# Side-chain edits in a minibinder against a Brevundimonas anti-anti-sigma factor

Target, an anti-anti-sigma regulatory factor from Brevundimonas: MTKRVLIDAALVVKNVVVLRQAILDAFEEDDTISLDLADEQPVDLCGLQLIESARRQARAVGKTLVLERPATEFRPVLDAAGFLTDATADDLQFWLHQGPAQ

Starting binder, 77 residues: SLDDFLGVGLITILAIIEGKDPKEAVEEYFKDEDEEVKEEVKEALNWYLGVFGKATMKSLKKAYSKEDVEEIKKILN

In silico complex, binder last:
């Protein structure tokens, strides 16, 4: 089934080690992990790199990572770092829940 | 692994911000790893360079603070 992980700490460099461990622990419990990001959650590029790293780890071990809600608050940082330029449909769906209806 | 992909990303952005060669910085950090890890690192580096190469130096520096740079160095140690 799906393990829902509440992320109520800022997605910033100082919390990355703790948040990394929470995500890895969740992967031990289920095949699909949903990150539930709090509204107005502070984020920096390191936090986004953590999420992308977790997304790739999930694929490598045959599991799935999703975001419970679109990462609309992350858009300025995603843009600034180049994550959204020429992004694939899968990337846009993952980060922003955007894409064609099918 | 998550740690390898994240580590490559942190080293890469730190090198870019400091005006250093990210490939040299990543290769030095992972120099003692086995070949399987080194292939993982090479793929991660190429991906991060593709992503960060689509940004400007000004925009990348806005994505990090001075405090963030120091915290990244702590994580890598």
């Amino acid at each position: 089934m799906t393990k829902r992980v509440l992320i109520d700490a800022a997605l910033v460099v100082k919390n990355v080690v703790v948040l990394r461990q929470a995500i890895l622990d969740a992967f031990e419990e289920d095949d699909t992990i949903s990150l539930d990001l709090a509204d107005e959650q502070p984020v920096d590029l390191c936090g986004l790199q953590l999420i992308e790293s977790a997304r790739r780890q999930a694929r490598a071990v045959g599991k799935t990572l999703v975001l419970e809600r679109p990462a609309t608050e992350f858009r300025p940082v995603l843009d600034a770092a180049g994550f959204l330029t020429d992004a694939t449909a899968d990337d846009l769906q993952f980060w922003l829940h955007q894409g064609p209806a099918q | 692994s998550l740690d390898d992909f994240l580590g490559v990303g942190l080293i890469t952005i730190l090198a870019i911000i400091e005006g250093k060669d990210p490939k040299e910085a990543v290769e030095e950090y992972f120099k003692d790893e086995d070949e399987e890890v080194k292939e993982e690192v090479k793929e991660a580096l190429n991906w991060y360079l593709g992503v960060f190469g689509k940004a400007t130096m000004k925009s990348l520096k806005k994505a990090y603070s001075k405090e963030d740079v120091e915290e990244i160095k702590k994580i890598l140690n």

The target site combines nonpolar residues, including Leu24, Leu45, Leu50, Ala81 and Phe83, with polar and charged ones, including Arg20, Asp44, Gln49, Glu52 and Arg56. Binder helix 1 lies along target residues 45–57, helices 3 and 4 reach residues 80–85, and helix 5 meets Val13.

All structures and binding effects described here are computed, not measured. Every edit is in the binder, and each variant is compared with the parent sequence, the best design up to that point.

## 1. Gly9Asn/Asp68Glu

Gly9Asn/Asp68Glu is expected to reduce affinity sharply. In the parent sequence, the Gly9 backbone in helix 1 hydrogen-bonds to target Gln49, and Asp68 in helix 5 touches target Val13 near the like-charged Asp44. The variant cannot be placed reliably, so its contacts are unknown. Asparagine may crowd the close approach that glycine allows.

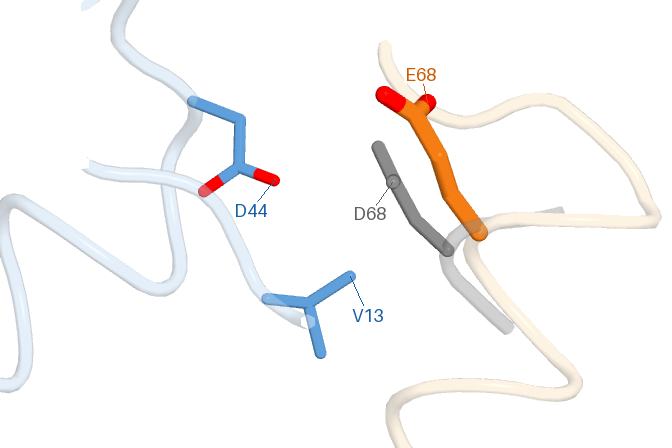
Asp68Glu near target Val13 and Asp44, with the variant laid onto the parent pose, the old side chain gray, the new one orange and target residues blue. The close-ups each come from a single predicted structure, whose polar contacts are dashed; the text goes by what most predictions agree on, which may be fewer bonds.

## 2. Leu2Asn/Leu6Ile

With Leu2Asn/Leu6Ile, predicted affinity decreases greatly. Both leucines belong to helix 1: Leu2 nestles among target Leu24, Ser53, Ala54 and Gln57, and Leu6 rests against Gln49 and Leu50. No dependable pose emerges. A polar amide probably suits this largely nonpolar surface poorly, and isoleucine's branching near the backbone may also interfere.

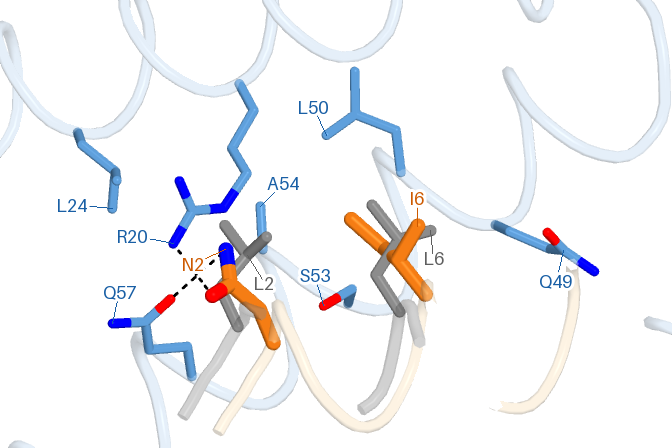
Leu2Asn/Leu6Ile with target Arg20, Leu24, Gln49, Leu50, Ser53, Ala54 and Gln57.

## 3. Phe52Ser/Ile72Gln

Phe52Ser/Ile72Gln causes a large decrease in predicted affinity. Phe52 in helix 3 spans target Leu45 and Ala81, whereas serine only grazes Ala81. Gln72 in helix 5 makes more contact than isoleucine, reaching target Val13 and Cys46, but binder Tyr64 loses its hydrogen bond to target Gln49. Removing the ring's nonpolar cover plausibly outweighs the gain.

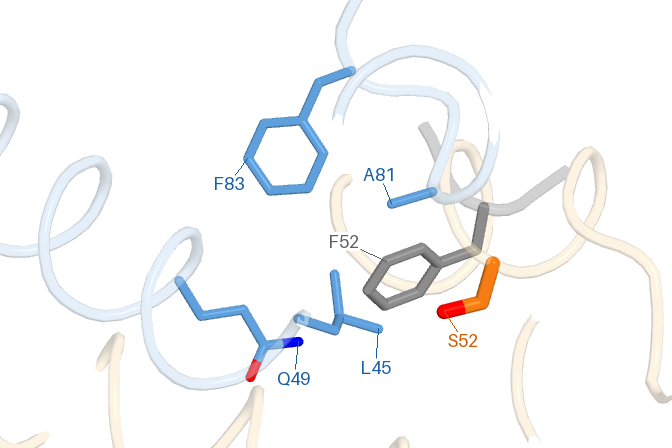
Phe52Ser with target Leu45, Gln49, Ala81 and Phe83.

## 4. Tyr48His/Leu60Met

Predicted affinity decreases with Tyr48His/Leu60Met. Tyr48 in helix 3 leans on target Gln49, which the smaller histidine scarcely reaches. In helix 4, Met60 contacts target Leu45 in place of Ala81, and binder Lys54 loses its hydrogen bond to the target Thr85 backbone. Either edit could be responsible.

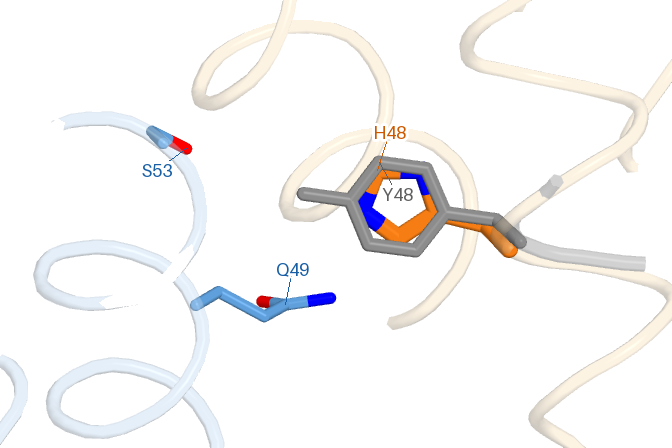
Tyr48His with target Gln49 and Ser53.

## 5. Val51Asn/Ala55Gln

Val51Asn/Ala55Gln is expected to reduce affinity. Val51 in helix 3 sits against target Gly82 and Phe83, and Ala55 in the following loop meets Ala81. Asn51 only brushes this region, Gln55 holds no stable contact, and binder Lys54 releases target Thr85. Compact nonpolar side chains appear to fit here better than amides.

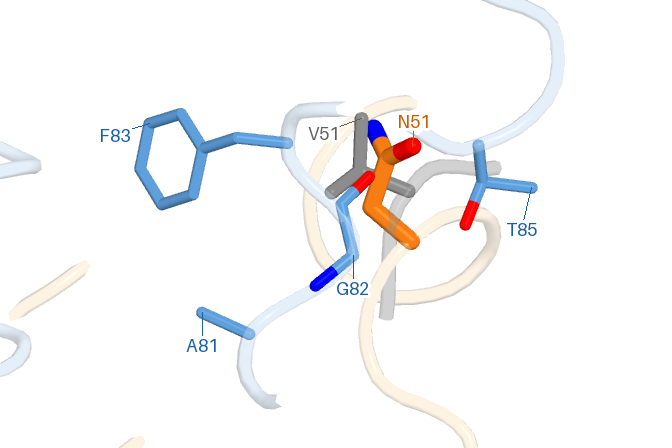
Val51Asn with target Ala81, Gly82, Phe83 and Thr85.

## 6. Phe5Thr/Trp47Glu

For Phe5Thr/Trp47Glu, predicted affinity decreases steeply. Phe5 in helix 1 covers target Glu52, Ser53 and Arg56, while Trp47 in helix 3 covers Glu52, Arg56 and Phe83. Threonine retains only Ser53. Glu47 forms a salt bridge with target Arg56 but gives up the packing. Threonine may be too short, and the new carboxylate may be unwelcome near target Glu52.

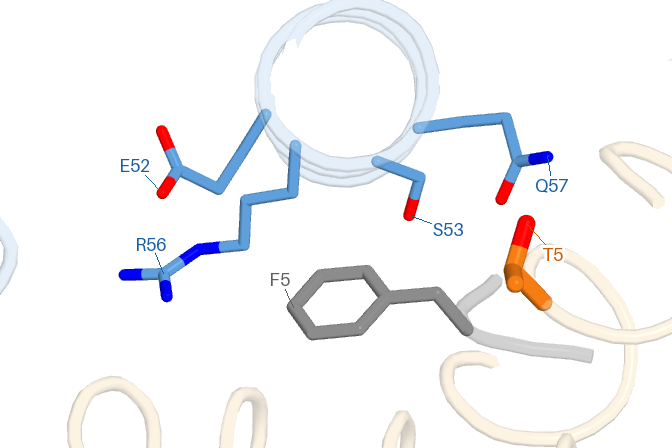
Phe5Thr with target Glu52, Ser53, Arg56 and Gln57.

## 7. Asp3Asn/Tyr48Glu

Asp3Asn/Tyr48Glu is expected to reduce affinity substantially. In helix 1, the salt bridge from Asp3 to target Arg20 becomes a hydrogen bond from neutral asparagine. Glu48 hydrogen-bonds to target Gln49 but lacks the tyrosine's packing, and the binder Gly9 backbone loses its bond to that glutamine. The new hydrogen bonds apparently do not replace an ion pair and an aromatic contact.

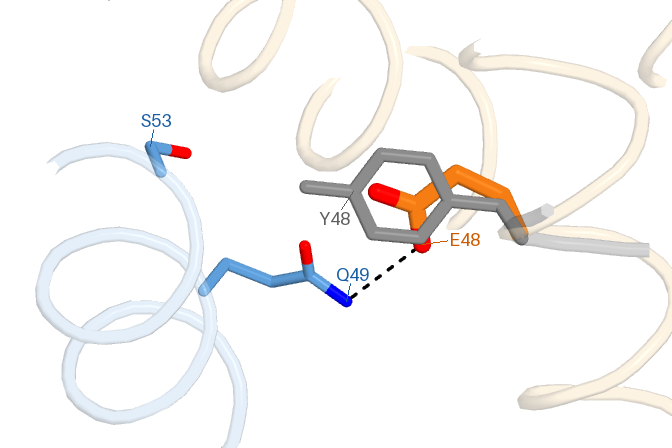
Tyr48Glu with target Gln49 and Ser53.

## 8. Leu10Ala/Ile72Ala

A large decrease in predicted affinity follows Leu10Ala/Ile72Ala. Leu10 in helix 1 contacts target Cys46, whereas alanine just skims Gln49. Position 72 has only marginal contact with target Val13 before and after. Binder Tyr64 also loses hydrogen bonds to target Cys46 and Gln49, suggesting that the larger side chains help support neighbouring contacts.

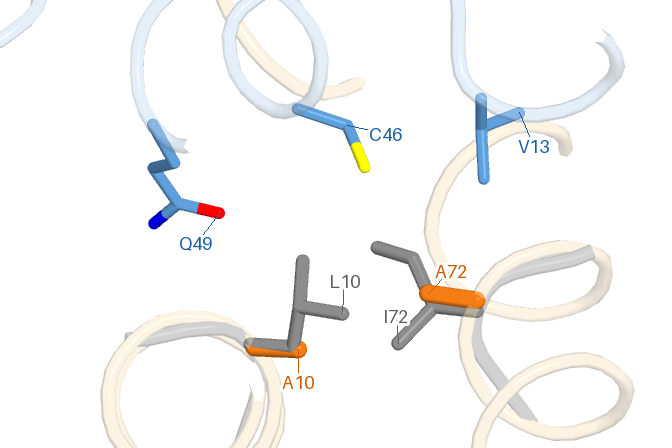
Leu10Ala/Ile72Ala with target Val13, Cys46 and Gln49.

## 9. Phe52Val/Leu60Ile

With Phe52Val/Leu60Ile, predicted affinity decreases. Val52 loses target Leu45 and hardly reaches Ala81, while Ile60 shifts from Ala81 to Leu45. Binder Lys54 and Ala55 also lose their contacts with target Thr85 and Ala81, respectively. Both new residues are nonpolar, so size and shape probably matter here as well as hydrophobicity.

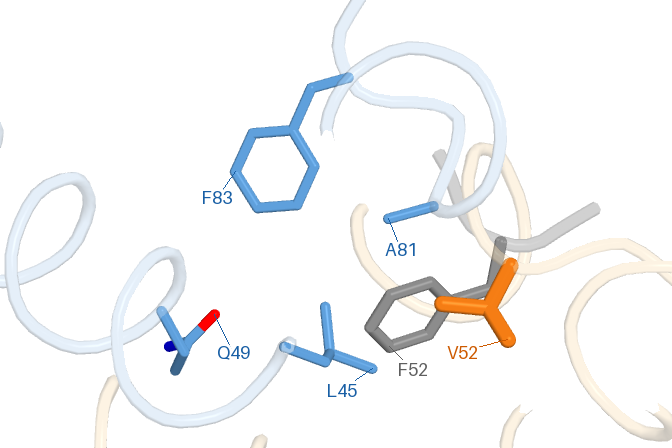
Phe52Val with target Leu45, Gln49, Ala81 and Phe83.

## 10. Phe5Lys/Trp47Met

Phe5Lys/Trp47Met is expected to enhance affinity. Lys5 keeps the contacts with target Ser53 and Arg56, leaves Glu52, and adds packing and a hydrogen bond at Gln57. Met47 retains target Glu52 and Arg56 but not Phe83. The backbone hydrogen bond to target Gln57 passes from binder Leu2 to Ser1, and binder Tyr48 gains one to the target Gln49 backbone.

Long, flexible side chains may follow this polar surface better than the rings, although neither edit is tested alone. Both are carried forward in the new parent sequence.

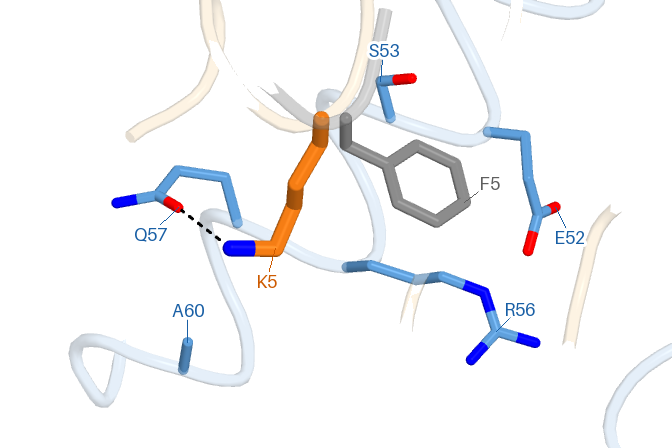
Phe5Lys with target Glu52, Ser53, Arg56, Gln57 and Ala60.

## 11. Leu10Met/Phe52Tyr

Leu10Met/Phe52Tyr lowers predicted affinity. Leu10, now only lightly touching target Cys46 and Gln49, gives way to a methionine that reaches Val16. Tyr52 meets target Leu45 as phenylalanine does. Binder Leu6 and Gly9 lose their earlier contacts with target Gln49, but new hydrogen bonds to it form, so the contacts do not clearly explain the result.

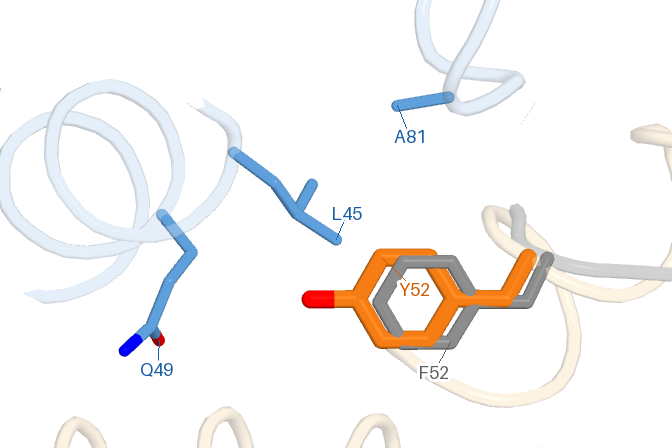
Phe52Tyr with target Leu45, Gln49 and Ala81.

## 12. Ser1Leu/Leu2Trp

Predicted affinity decreases sharply with Ser1Leu/Leu2Trp. At the binder's N terminus, Leu1 loses the backbone hydrogen bond to target Gln57 and only grazes Arg20. Trp2 adds target Arg20 and Ile23 but leaves Ser53, while binder Leu6 parts from target Gln49. The bulky indole may disturb the seating of helix 1 despite its wider reach.

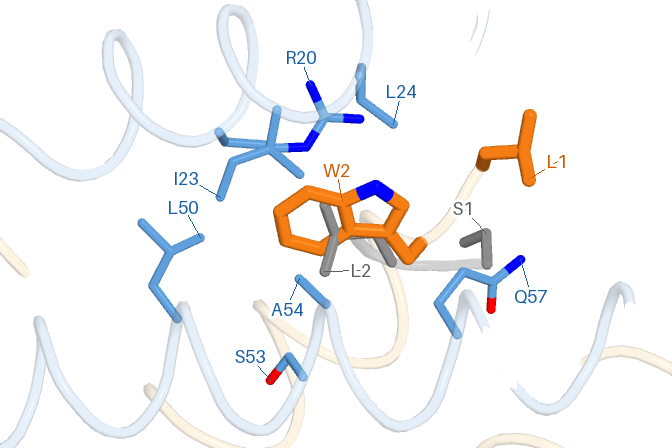
Ser1Leu/Leu2Trp with target Arg20, Ile23, Leu24, Leu50, Ser53, Ala54 and Gln57.

## 13. Tyr64Gln/Glu71Asp

Predicted affinity increases with Tyr64Gln/Glu71Asp. In the loop after helix 4, Gln64 gives up the tyrosine's contacts with target Val13 and Gln49. It keeps its packing against target Leu45 and Cys46 and its hydrogen bond to the Cys46 backbone, and adds hydrogen bonds to Asp44 and the Leu45 backbone. Asp71 in helix 5 still touches target Val13 and gains a salt bridge with Lys14.

An amide both donates and accepts hydrogen bonds, which plausibly suits these acidic and backbone groups, though the salt bridge may contribute too. Both edits join the parent sequence.

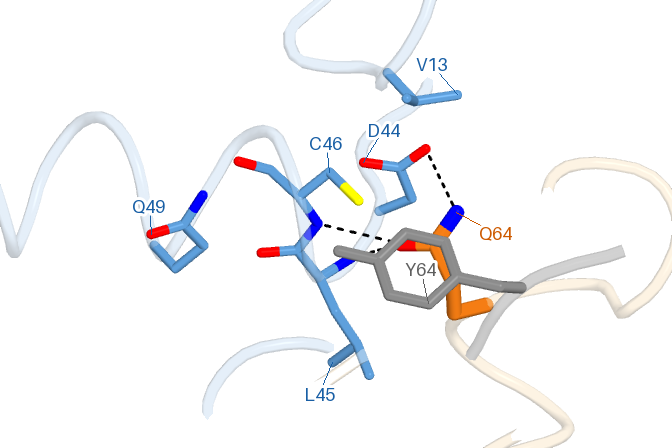
Tyr64Gln with target Val13, Asp44, Leu45, Cys46 and Gln49.

## 14. Lys5Arg/Gln64Glu

Lys5Arg/Gln64Glu is expected to reduce affinity greatly. Arg5 reproduces the lysine's contacts with target Ser53, Arg56 and Gln57. Glu64 keeps the bonds to the target backbone, but loses packing against Leu45 and Cys46 and replaces the hydrogen bond to Asp44 with a close approach of like charges. Repulsion is the likelier cause, although an effect of arginine cannot be excluded.

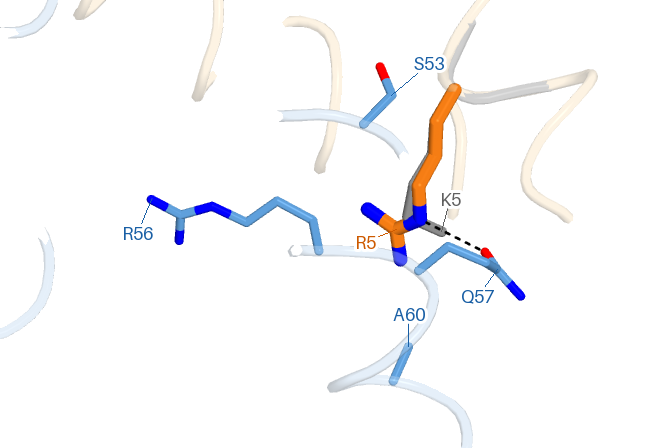
Lys5Arg with target Ser53, Arg56, Gln57 and Ala60.

## 15. Leu6Met/Ile13Gln

For Leu6Met/Ile13Gln, predicted affinity decreases. Met6 preserves the leucine's current contacts with target Val16, Arg20 and Leu50, and its backbone bonds to Gln49. Ile13 in helix 1 meets target Leu45, Cys46 and Gln49, but glutamine retains only Leu45. Binder Leu60 and Ala63 also stop packing against target Leu45, suggesting a loosened nonpolar cluster.

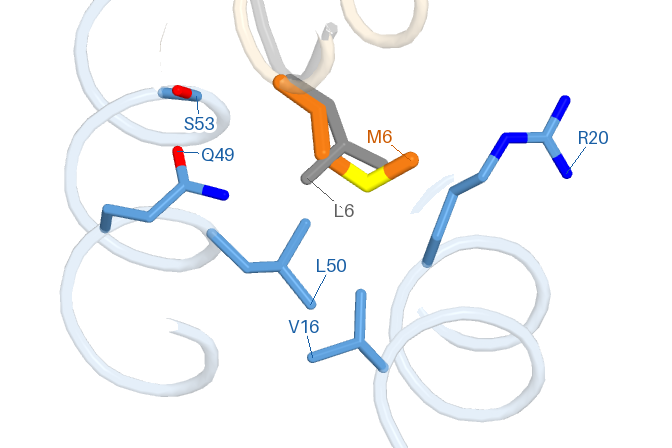
Leu6Met with target Val16, Arg20, Gln49, Leu50 and Ser53.

## 16. Ser1Val/Ala63Pro

Ser1Val/Ala63Pro brings a steep decrease in predicted affinity. In the parent sequence, the Ser1 backbone bonds to target Gln57, and Ala63 in helix 4 touches target Leu45. The variant's position on the target is too uncertain to assign contacts. Proline lacks a backbone NH and may distort the helix just before binder Gln64.

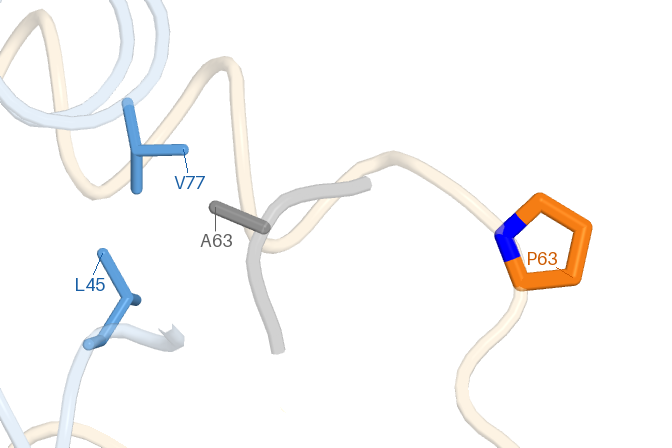
Ala63Pro near target Leu45 and Val77, with the variant laid onto the parent pose.

## 17. Asp3Asn/Val51Asn

Asp3Asn/Val51Asn is expected to reduce affinity by a wide margin. Asn3 contacts and hydrogen-bonds to target Arg20 but cannot form the salt bridge. Asn51 keeps target Phe83 and loses Gly82. Each edit also appears in an earlier variant with lower predicted affinity, consistent with preferences for an acid at position 3 and a nonpolar residue at 51, though neither is isolated.

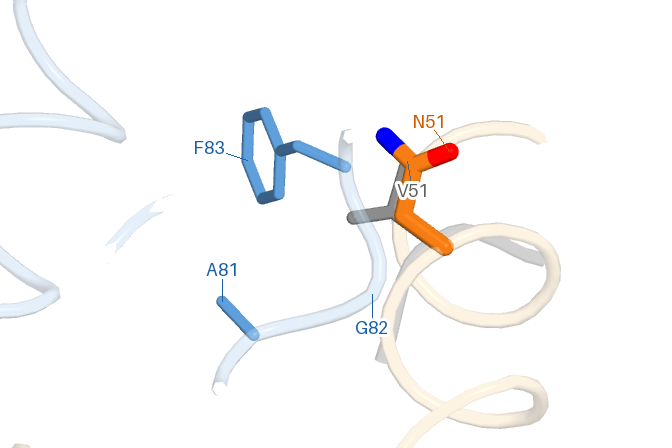
Val51Asn with target Ala81, Gly82 and Phe83.

## Final design and target preferences

The best design is variant 13, which carries Phe5Lys/Trp47Met/Tyr64Gln/Glu71Asp relative to the start. Its predicted affinity is far higher than that of the starting binder, and its interface is modelled with confidence.

Final sequence: SLDDKLGVGLITILAIIEGKDPKEAVEEYFKDEDEEVKEEVKEALNMYLGVFGKATMKSLKKAQSKEDVEDIKKILN

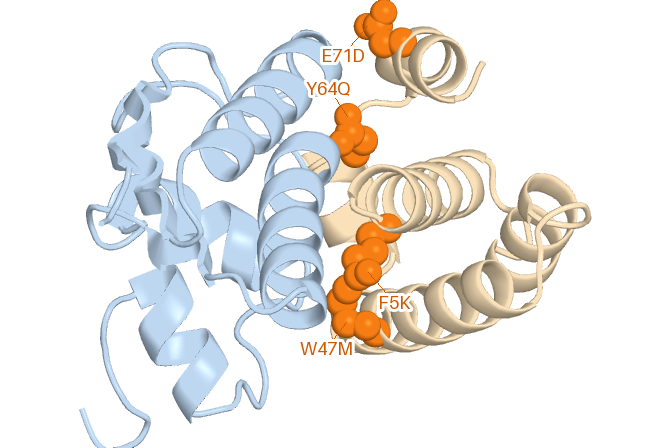
The final complex, with the target pale blue, the binder pale orange and side chains that differ from the start as orange spheres.

Because the edits come in pairs, preferences at single positions remain inferences. The predictions favor a nonpolar centre: binder Leu2 near target Leu24 and Ala54, Leu6 against Val16 and Leu50, and Leu10, Ile13, Leu60 and Ala63 around Leu45 and Cys46. They also favor keeping binder Tyr48 against target Gln49, Val51 at Gly82 and Phe83, and Phe52 at Ala81.

Around this centre, they favor matched polar groups: binder Asp3 opposite target Arg20, Asp71 opposite Lys14, and a neutral amide at position 64 for Asp44 and the adjoining backbone. Long, flexible Lys5 and Met47 suit the target surface from Glu52 to Gln57.

The predictions disfavor shrinking the central side chains or making them polar, neutralizing position 3, and placing an acid at 47, 48 or 64. Added bulk at positions 2 and 9 and proline in helix 4 also appear best avoided.